# Mutating a minibinder against a UPF0102 protein

The starting design is a 93-residue minibinder that sits against a helical face and neighboring strands of its target, the UPF0102 protein DCO72_05935 from Oscillospiraceae. Every structure and binding effect described here is a computational prediction, and none has been measured.

Target sequence: MTKHEKGALGEIAVAYYLEALGYEILCRNFRIRGGEIDIIAIKGETLCFVEVKTRRLGTAVSGVEAVDRRKQFLIIRASYAYCEKYQIIEENWYFRYDIAEVTTWNDRIIDIDYLENAFDESGFHDDSQKFF

Starting binder: DAVEELVRMKIRIAAKVAKEQGKLVEVTFIDANGKEITLTFDPSEIDEADEAFEALKAAGFDLESLRETYEANDGSPEAIRAIFKNLLLEPAV

Predicted starting complex, target first:
């Protein structure tokens, strides 16, 4: 199974996991220049922007550590582009940035570790020079 | 068998969610005769998806139809999503 095929299967599995928890999937693989979001989902008044990381058993750091601050910035930027494109009023929604870590063994998915609120917008506003 | 592993994966995910919620798993499908079949199992009593999968087969779950769909579409992501759509697995009350 190629890296691309493993990534696609991981995203399908995470989407199903979210649906089983009562989420609605709004979009998969949303892309802009310089950024992308693997899954966008809602539940209640929470709008979730999800990054999916697929790892072999025993080979990787945790999902939070695997998404560095540059990647976090690009995801956040893409989330605002999504809301602008679909005319989503940010005041009506709680934004959440999540990481789903998919563990594989013998090309099979054996676990999903889902990290709600893995990161947030703190420290990423236009006023980066105002960081403490 | 790729299709069997996909069905087992869906069962495993449903069991994980149901276990986290303290619920049973309810599996609903349409058999080859058009009859709706519903099975219920306790995810805490299942170490692997194999027992639930064998119960599906024994109850008349039509794997061959899913294999034909999967092969006709070369195992594409669209075919995988279609297979998952035809097998409804939800935490039961």
């Amino acid at each position: 199974m190629t890296k691309h095929e493993k990534g696609a299967l991981g995203e399908i599995a995470v989407a199903y996991y979210l649906e089983a928890l009562g989420y609605e999937i709004l979009c998969r693989n949303f892309r802009i220049r310089g950024g992308e979001i693997d899954i966008i989902a809602i539940k209640g008044e929470t709008l979730c922007f999800v990054e999916v990381k697929t790892r072999r058993l025993g080979t990787a750091v945790s999902g939070v550590e695997a998404v560095d601050r540059r990647k976090q910035f690009l995801i956040i930027r893409a989330s605002y582009a999504y809301c602008e494109k679909y005319q989503i009023i940010e005041e009506n929604w709680y934004f959440r940035y999540d990481i789903a870590e998919v563990t594989t063994w013998n090309d099979r998915i054996i676990d999903i570790d889902y990290l709600e609120n893995a990161f947030d917008e703190s420290g990423f506003h236009d006023d980066s020079q105002k960081f403490f | 068998d790729a299709v069997e592993e996909l069905v087992r994966m869906k069962i495993r995910i449903a069991a994980k969610v149901a276990k986290e919620q303290g619920k049973l798993v309810e599996v609903t499908f349409i058999d080859a005769n058009g009859k709706e079949i519903t099975l219920t199992f306790d995810p805490s009593e299942i170490d692997e998806a194999d027992e639930a999968f064998e119960a599906l087969k024994a109850a008349g779950f039509d794997l061959e139809s899913l294999r034909e769909t999967y092969e006709a579409n070369d195992g594409s992501p669209e075919a995988i999503r279609a297979i998952f759509k035809n097998l409804l697995l939800e935490p039961a009350v």

Binder helix 1 lays M9, I13 and V17 along a hydrophobic stretch that includes target L9, A13, Y16, Y17, A20 and L21. Binder E5 and K16 form salt bridges with target R108 and D111. From helix 4, binder I80, R81 and F84 gather around target I12, while binder L89 in strand 3 makes a backbone hydrogen bond to target Y16.

Each variant is compared with the parent sequence, the best design up to that point. Residues belong to the binder unless marked as the target's.

## 1. Positions 5 and 6

Problem: What happens on mutating E to L at position 5 and L to I at position 6?

Solution: The pair is computed to be unfavorable, and the parent stays. The variant cannot be placed reliably on the target. Leucine cannot make E5's salt bridge to target R108, and isoleucine suits a helix less well than L6, which only grazed target L9. Either could contribute.

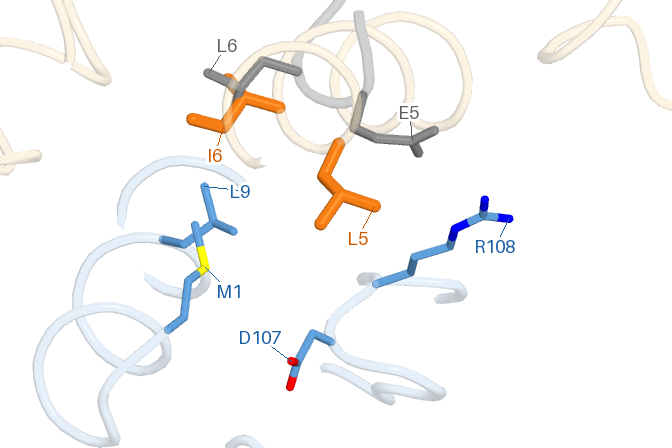
E5L and L6I near target M1, L9, D107 and R108, with old side chains in gray, new ones in orange and target residues in blue. Throughout, dashed lines are the polar contacts of just the one model drawn; the discussion ignores those that don't recur across predictions.

## 2. Positions 10 and 17

Problem: How does the binder take K to V at position 10 with V to I at position 17?

Solution: This variant is computed to be unfavorable and is dropped. Its binding arrangement is uncertain. K10 lay against target Y16, which valine may be too short to reach. V17 nestled among target Y17, A20 and L21, where an extra carbon may not fit.

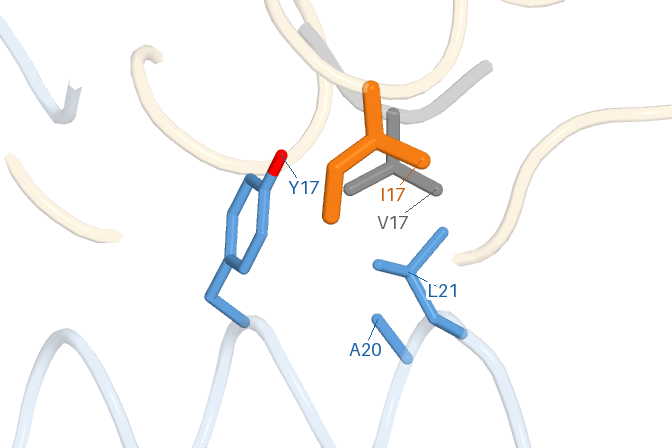
V17I beside target Y17, A20 and L21.

## 3. Position 44

Problem: What does S to T at position 44 do?

Solution: The mutation is computed to be favorable, and T44 enters the parent sequence. This loop position makes no lasting contact with the target as either residue, so the interface does not explain the gain.

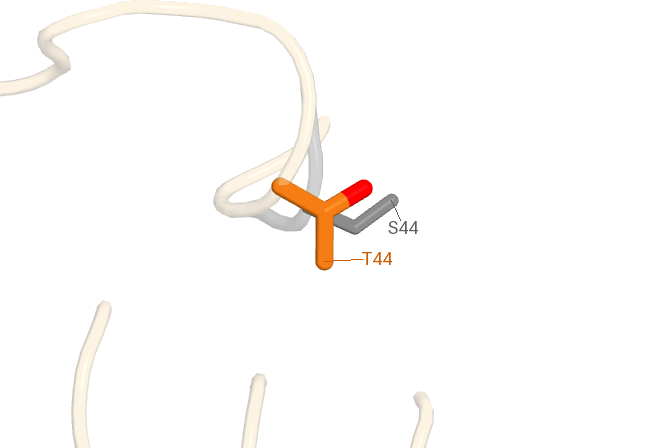
S44T, with no target residue close enough to draw.

## 4. Positions 84 and 89

Problem: What follows from F to L at position 84 and L to I at position 89?

Solution: Together they are computed to be strongly favorable, and both carry forward. F84 touched target I12 and Y16, whereas the smaller leucine keeps only Y16. Position 89 loses its backbone hydrogen bond to target Y16, and A14 also leaves that ring, although both contacts reappear in later models. These losses do not account for the gain, and neither mutation can take sole credit.

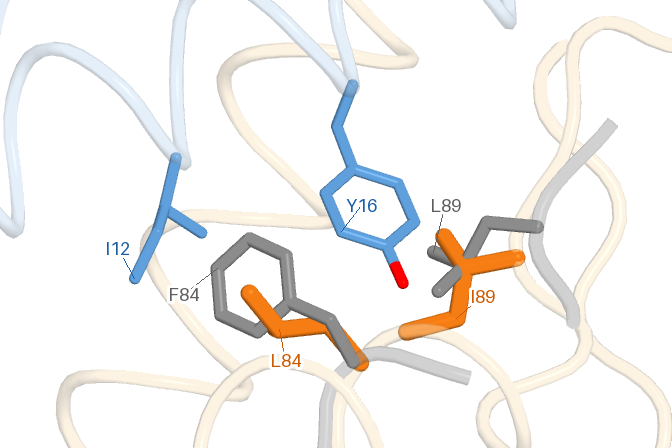
F84L and L89I near target I12 and Y16.

## 5. Positions 80 and 84

Problem: How does helix 4 respond to I to V at position 80 and L to M at position 84?

Solution: The result is computed to be unfavorable, so the parent is unchanged. V80 falls short of target I12, which isoleucine reached, and M84 only brushes target Y16. M9 gains contact with that tyrosine, but R12 loses its hydrogen bond to the backbone of target I109. Thinner hydrophobic cover from helix 4 is a plausible cause.

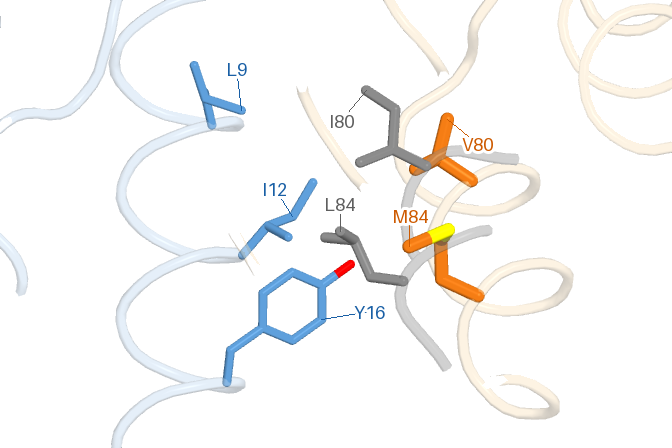
I80V and L84M near target L9, I12 and Y16.

## 6. Positions 13 and 81

Problem: What comes of I to S at position 13 and R to H at position 81?

Solution: These mutations are computed to be unfavorable and are set aside. I13 sat among target A13, Y16, Y17 and I112. Serine keeps the tyrosines and hydrogen bonds to the backbone of target A13, but loses target I112. H81 no longer puts a positive charge beside target R28, and it touches target I12 and Y16.

Elsewhere, I80 leaves target I12, and E5 and R12 lose contacts with the target's strands. A small polar residue in so hydrophobic a site probably costs more than any relief of repulsion returns.

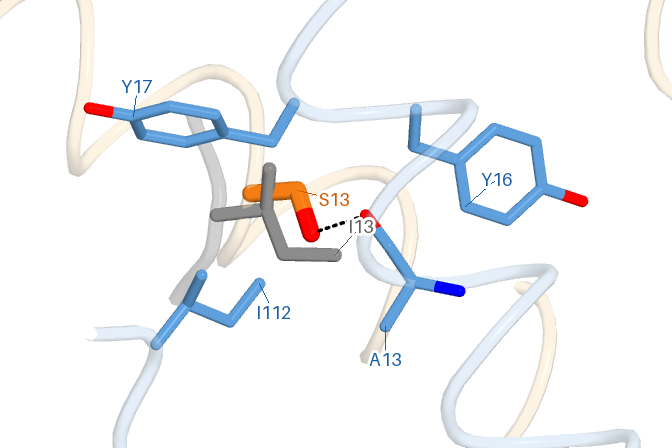
I13S among target A13, Y16, Y17 and I112.

## 7. Positions 11 and 84

Problem: What is the effect of I to L at position 11 with L to M at position 84?

Solution: This combination is computed to be favorable and becomes the parent sequence. Position 11 stays off the interface. Flexible M84 spans target I12 and Y16, where leucine reached only Y16. A14 meets target Y16 and P77 meets target A8, while E5 loses its salt bridge.

The broader packing may explain the gain. Methionine also appeared in variant 5, however, so any benefit seems to depend on its neighbors, and L11 may contribute too.

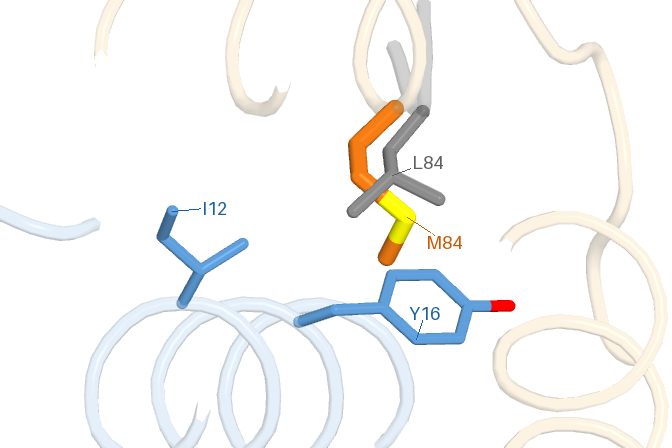
L84M beside target I12 and Y16.

## 8. Positions 2 and 5

Problem: What happens with A to I at position 2 and E to S at position 5?

Solution: The variant is computed to be strongly unfavorable and is discarded. Neither residue at position 2 engages the target, and short S5 gives up the contact E5 made with target R108. M9 trades target I109 for target Y16, while A14 and K16 slip off the target's tyrosines. This suggests that helix 1 is seated less well.

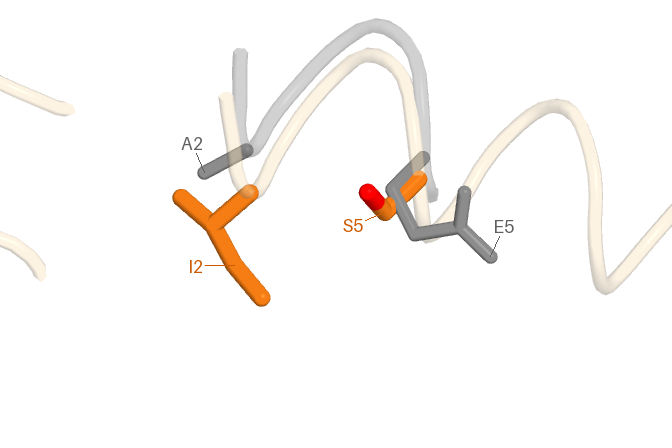
E5S and A2I, with the old binder laid onto the new pose and no target residue close enough to draw.

## 9. Positions 16 and 17

Problem: How does the design fare with K to V at position 16 and V to A at position 17?

Solution: The double mutation is computed to be strongly unfavorable, leaving the parent in place. No dependable model of the complex emerges. K16 rested its long chain on target Y17 and paired its charge with target D111. Valine lacks both the reach and the charge, while alanine probably underfills the site between target Y17, A20 and L21.

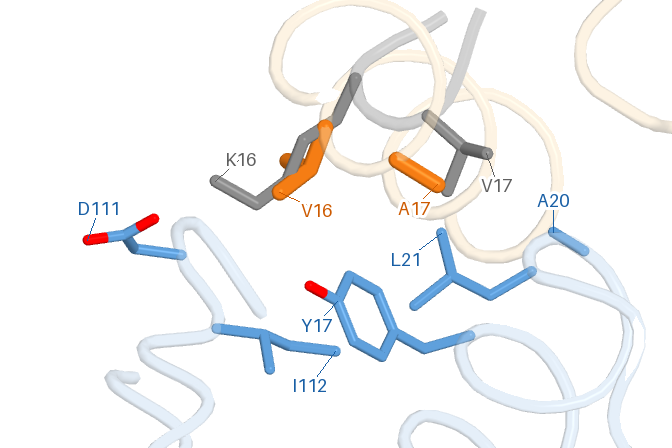
V17A and K16V near target Y17, A20, L21, D111 and I112.

## 10. Positions 21 and 89

Problem: What results from Q to K at position 21 and I to L at position 89?

Solution: The pair is computed to be strongly unfavorable and is not kept. Like glutamine, K21 only skims target A20 and L21. L89 loses the backbone hydrogen bond that I89 makes to target Y16 in the parent. A14, M84 and P91 lose contact with target Y16, I12 and A20, respectively. New hydrogen bonds from K16 and E20 apparently do not make up for the looser packing.

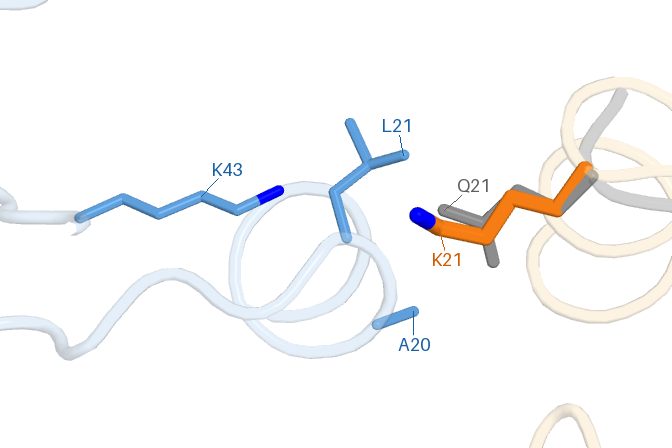
Q21K near target A20, L21 and K43.

## 11. Positions 5 and 14

Problem: What do E to R at position 5 and A to G at position 14 bring?

Solution: They are computed to be strongly unfavorable, and the parent stands. R5 loses contact with target R108, as might be expected of like charges. Glycine removes the methyl group that touched target Y16, and it tends to weaken helices. The binder shifts, bringing M9 onto target I12 and Y16 as P77, I80 and R81 lose their hold on target A8 and I12.

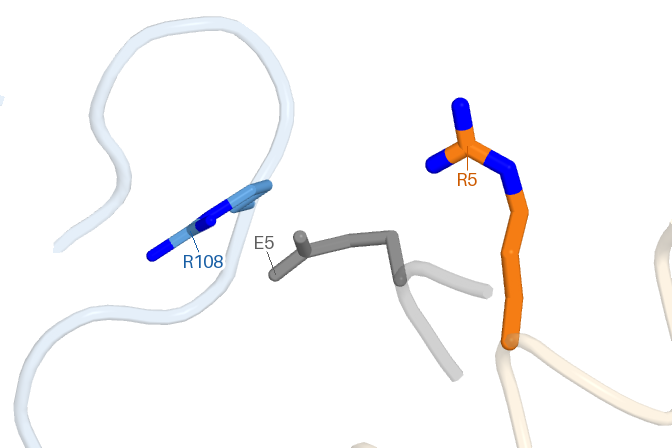
E5R with target R108.

## 12. Position 8

Problem: What about R to Y at position 8?

Solution: On its own, this mutation is computed to be strongly unfavorable, so R8 stays. Neither side chain makes persistent contact with the target, and E5 even regains its salt bridge to target R108. The contacts leave this result unexplained.

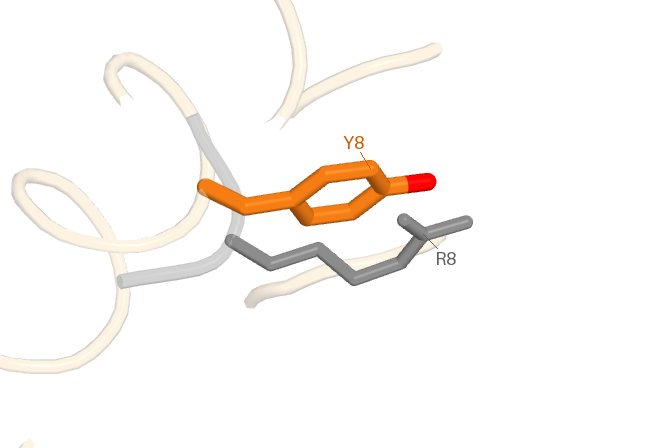
R8Y, with no target residue near enough to show.

## 13. Positions 80 and 89

Problem: How does I to L at both position 80 and position 89 turn out?

Solution: The swaps are computed to be strongly unfavorable, and neither carries forward. L80 keeps target I12 and adds target L9, the start of helix 1 gains contacts with target M1 and L9, and L89 retains the backbone hydrogen bond. Yet P91 again leaves target A20.

Variants 4 and 10 also rank the sequence with I89 above the one with L89. Isoleucine's branched shape suits strands and may help position P91, though no variant tests it alone.

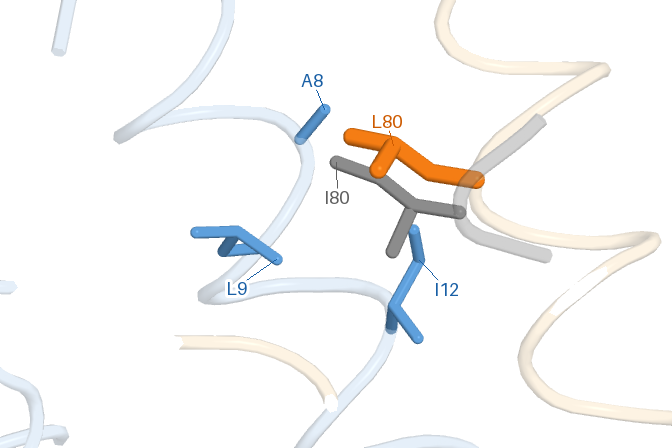
I80L near target A8, L9 and I12.

## 14. Positions 16 and 81

Problem: What is the outcome of K to T at position 16 and R to K at position 81?

Solution: This variant is computed to be strongly unfavorable and is dropped. Where it would sit on the target is unclear. K81 keeps the charge of R81, which lay against target I12 and R28, whereas T16 cannot form the salt bridge to target D111. As in variant 9, the loss of K16 is a likely contributor.

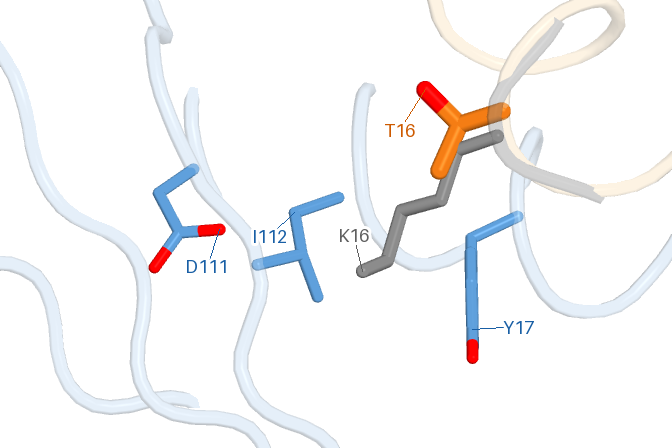
K16T near target Y17, D111 and I112.

## 15. Positions 9 and 10

Problem: What follows M to A at position 9 and K to A at position 10?

Solution: The two are computed to be strongly unfavorable, and the parent is retained. The prediction yields no trustworthy placement. M9 reached across target L9, A13 and I109, and K10 flanked target Y16. Alanine suits a helix but is probably too small to cover these surfaces.

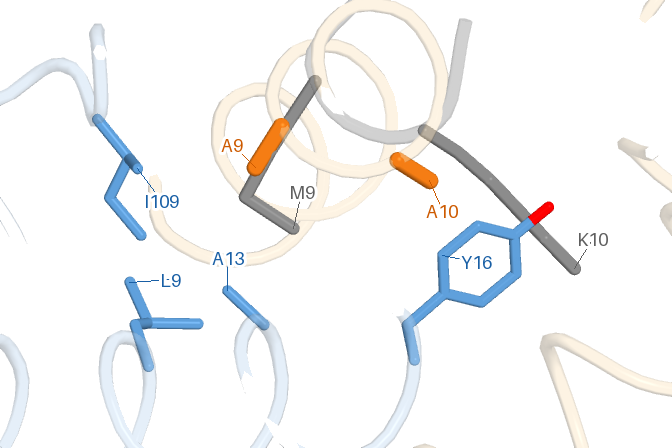
M9A and K10A near target L9, A13, Y16 and I109.

## 16. Positions 14 and 21

Problem: How do A to Q at position 14 and Q to L at position 21 fare?

Solution: The combination is computed to be strongly unfavorable and is rejected. Q14 only grazes target Y16 and A20, where alanine sat against the tyrosine, and binder L21 makes just glancing contact with target L21. K16 leaves target Y17, although E5 regains its salt bridge. With variant 11, this hints that alanine is the size that fits position 14.

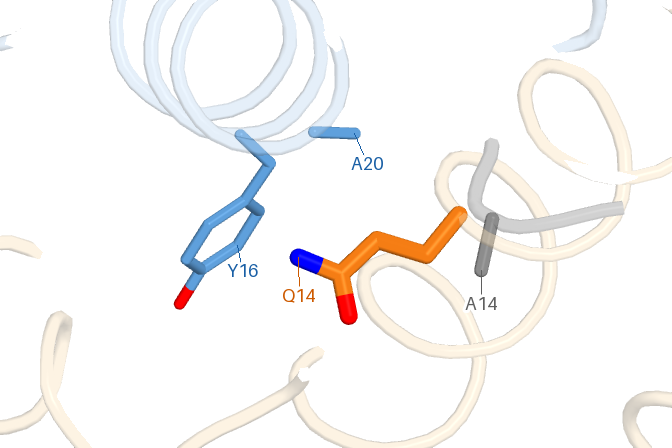
A14Q beside target Y16 and A20.

## What this target wants

The best design is variant 7, computed to be strongly favorable relative to the start. It carries I to L at position 11, S to T at position 44, F to M at position 84 and L to I at position 89.

Final binder: DAVEELVRMKLRIAAKVAKEQGKLVEVTFIDANGKEITLTFDPTEIDEADEAFEALKAAGFDLESLRETYEANDGSPEAIRAIMKNLLIEPAV

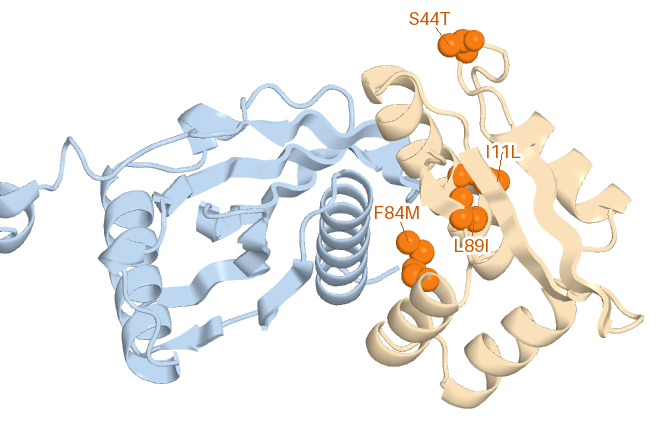
The final complex, with the target in pale blue, the binder in pale orange and side chains that differ from the start as orange spheres.

The predictions favor a closely fitted hydrophobic stripe on helix 1: long M9, bulky I13, small A14 and compact V17. Around it, K10 lies against target Y16, R12 hydrogen bonds to the backbone of target I109, and K16 supplies length and positive charge for target Y17 and D111. Glutamate is preferred at position 5, though its salt bridge does not track with better outcomes.

On the other side, they favor I80, R81 and a flexible hydrophobic residue such as M84 around target I12. Strand 3 does best with branched I89 by target Y16 and P91 against target A20. Most of these preferences are inferred from paired mutations.

The predictions argue against shortening the main contact residues, making position 13 polar, removing the charge at position 16 or returning leucine to position 89. Positions away from the interface also need care, since the mutations at 8 and 44 each change the computed outcome without touching the target.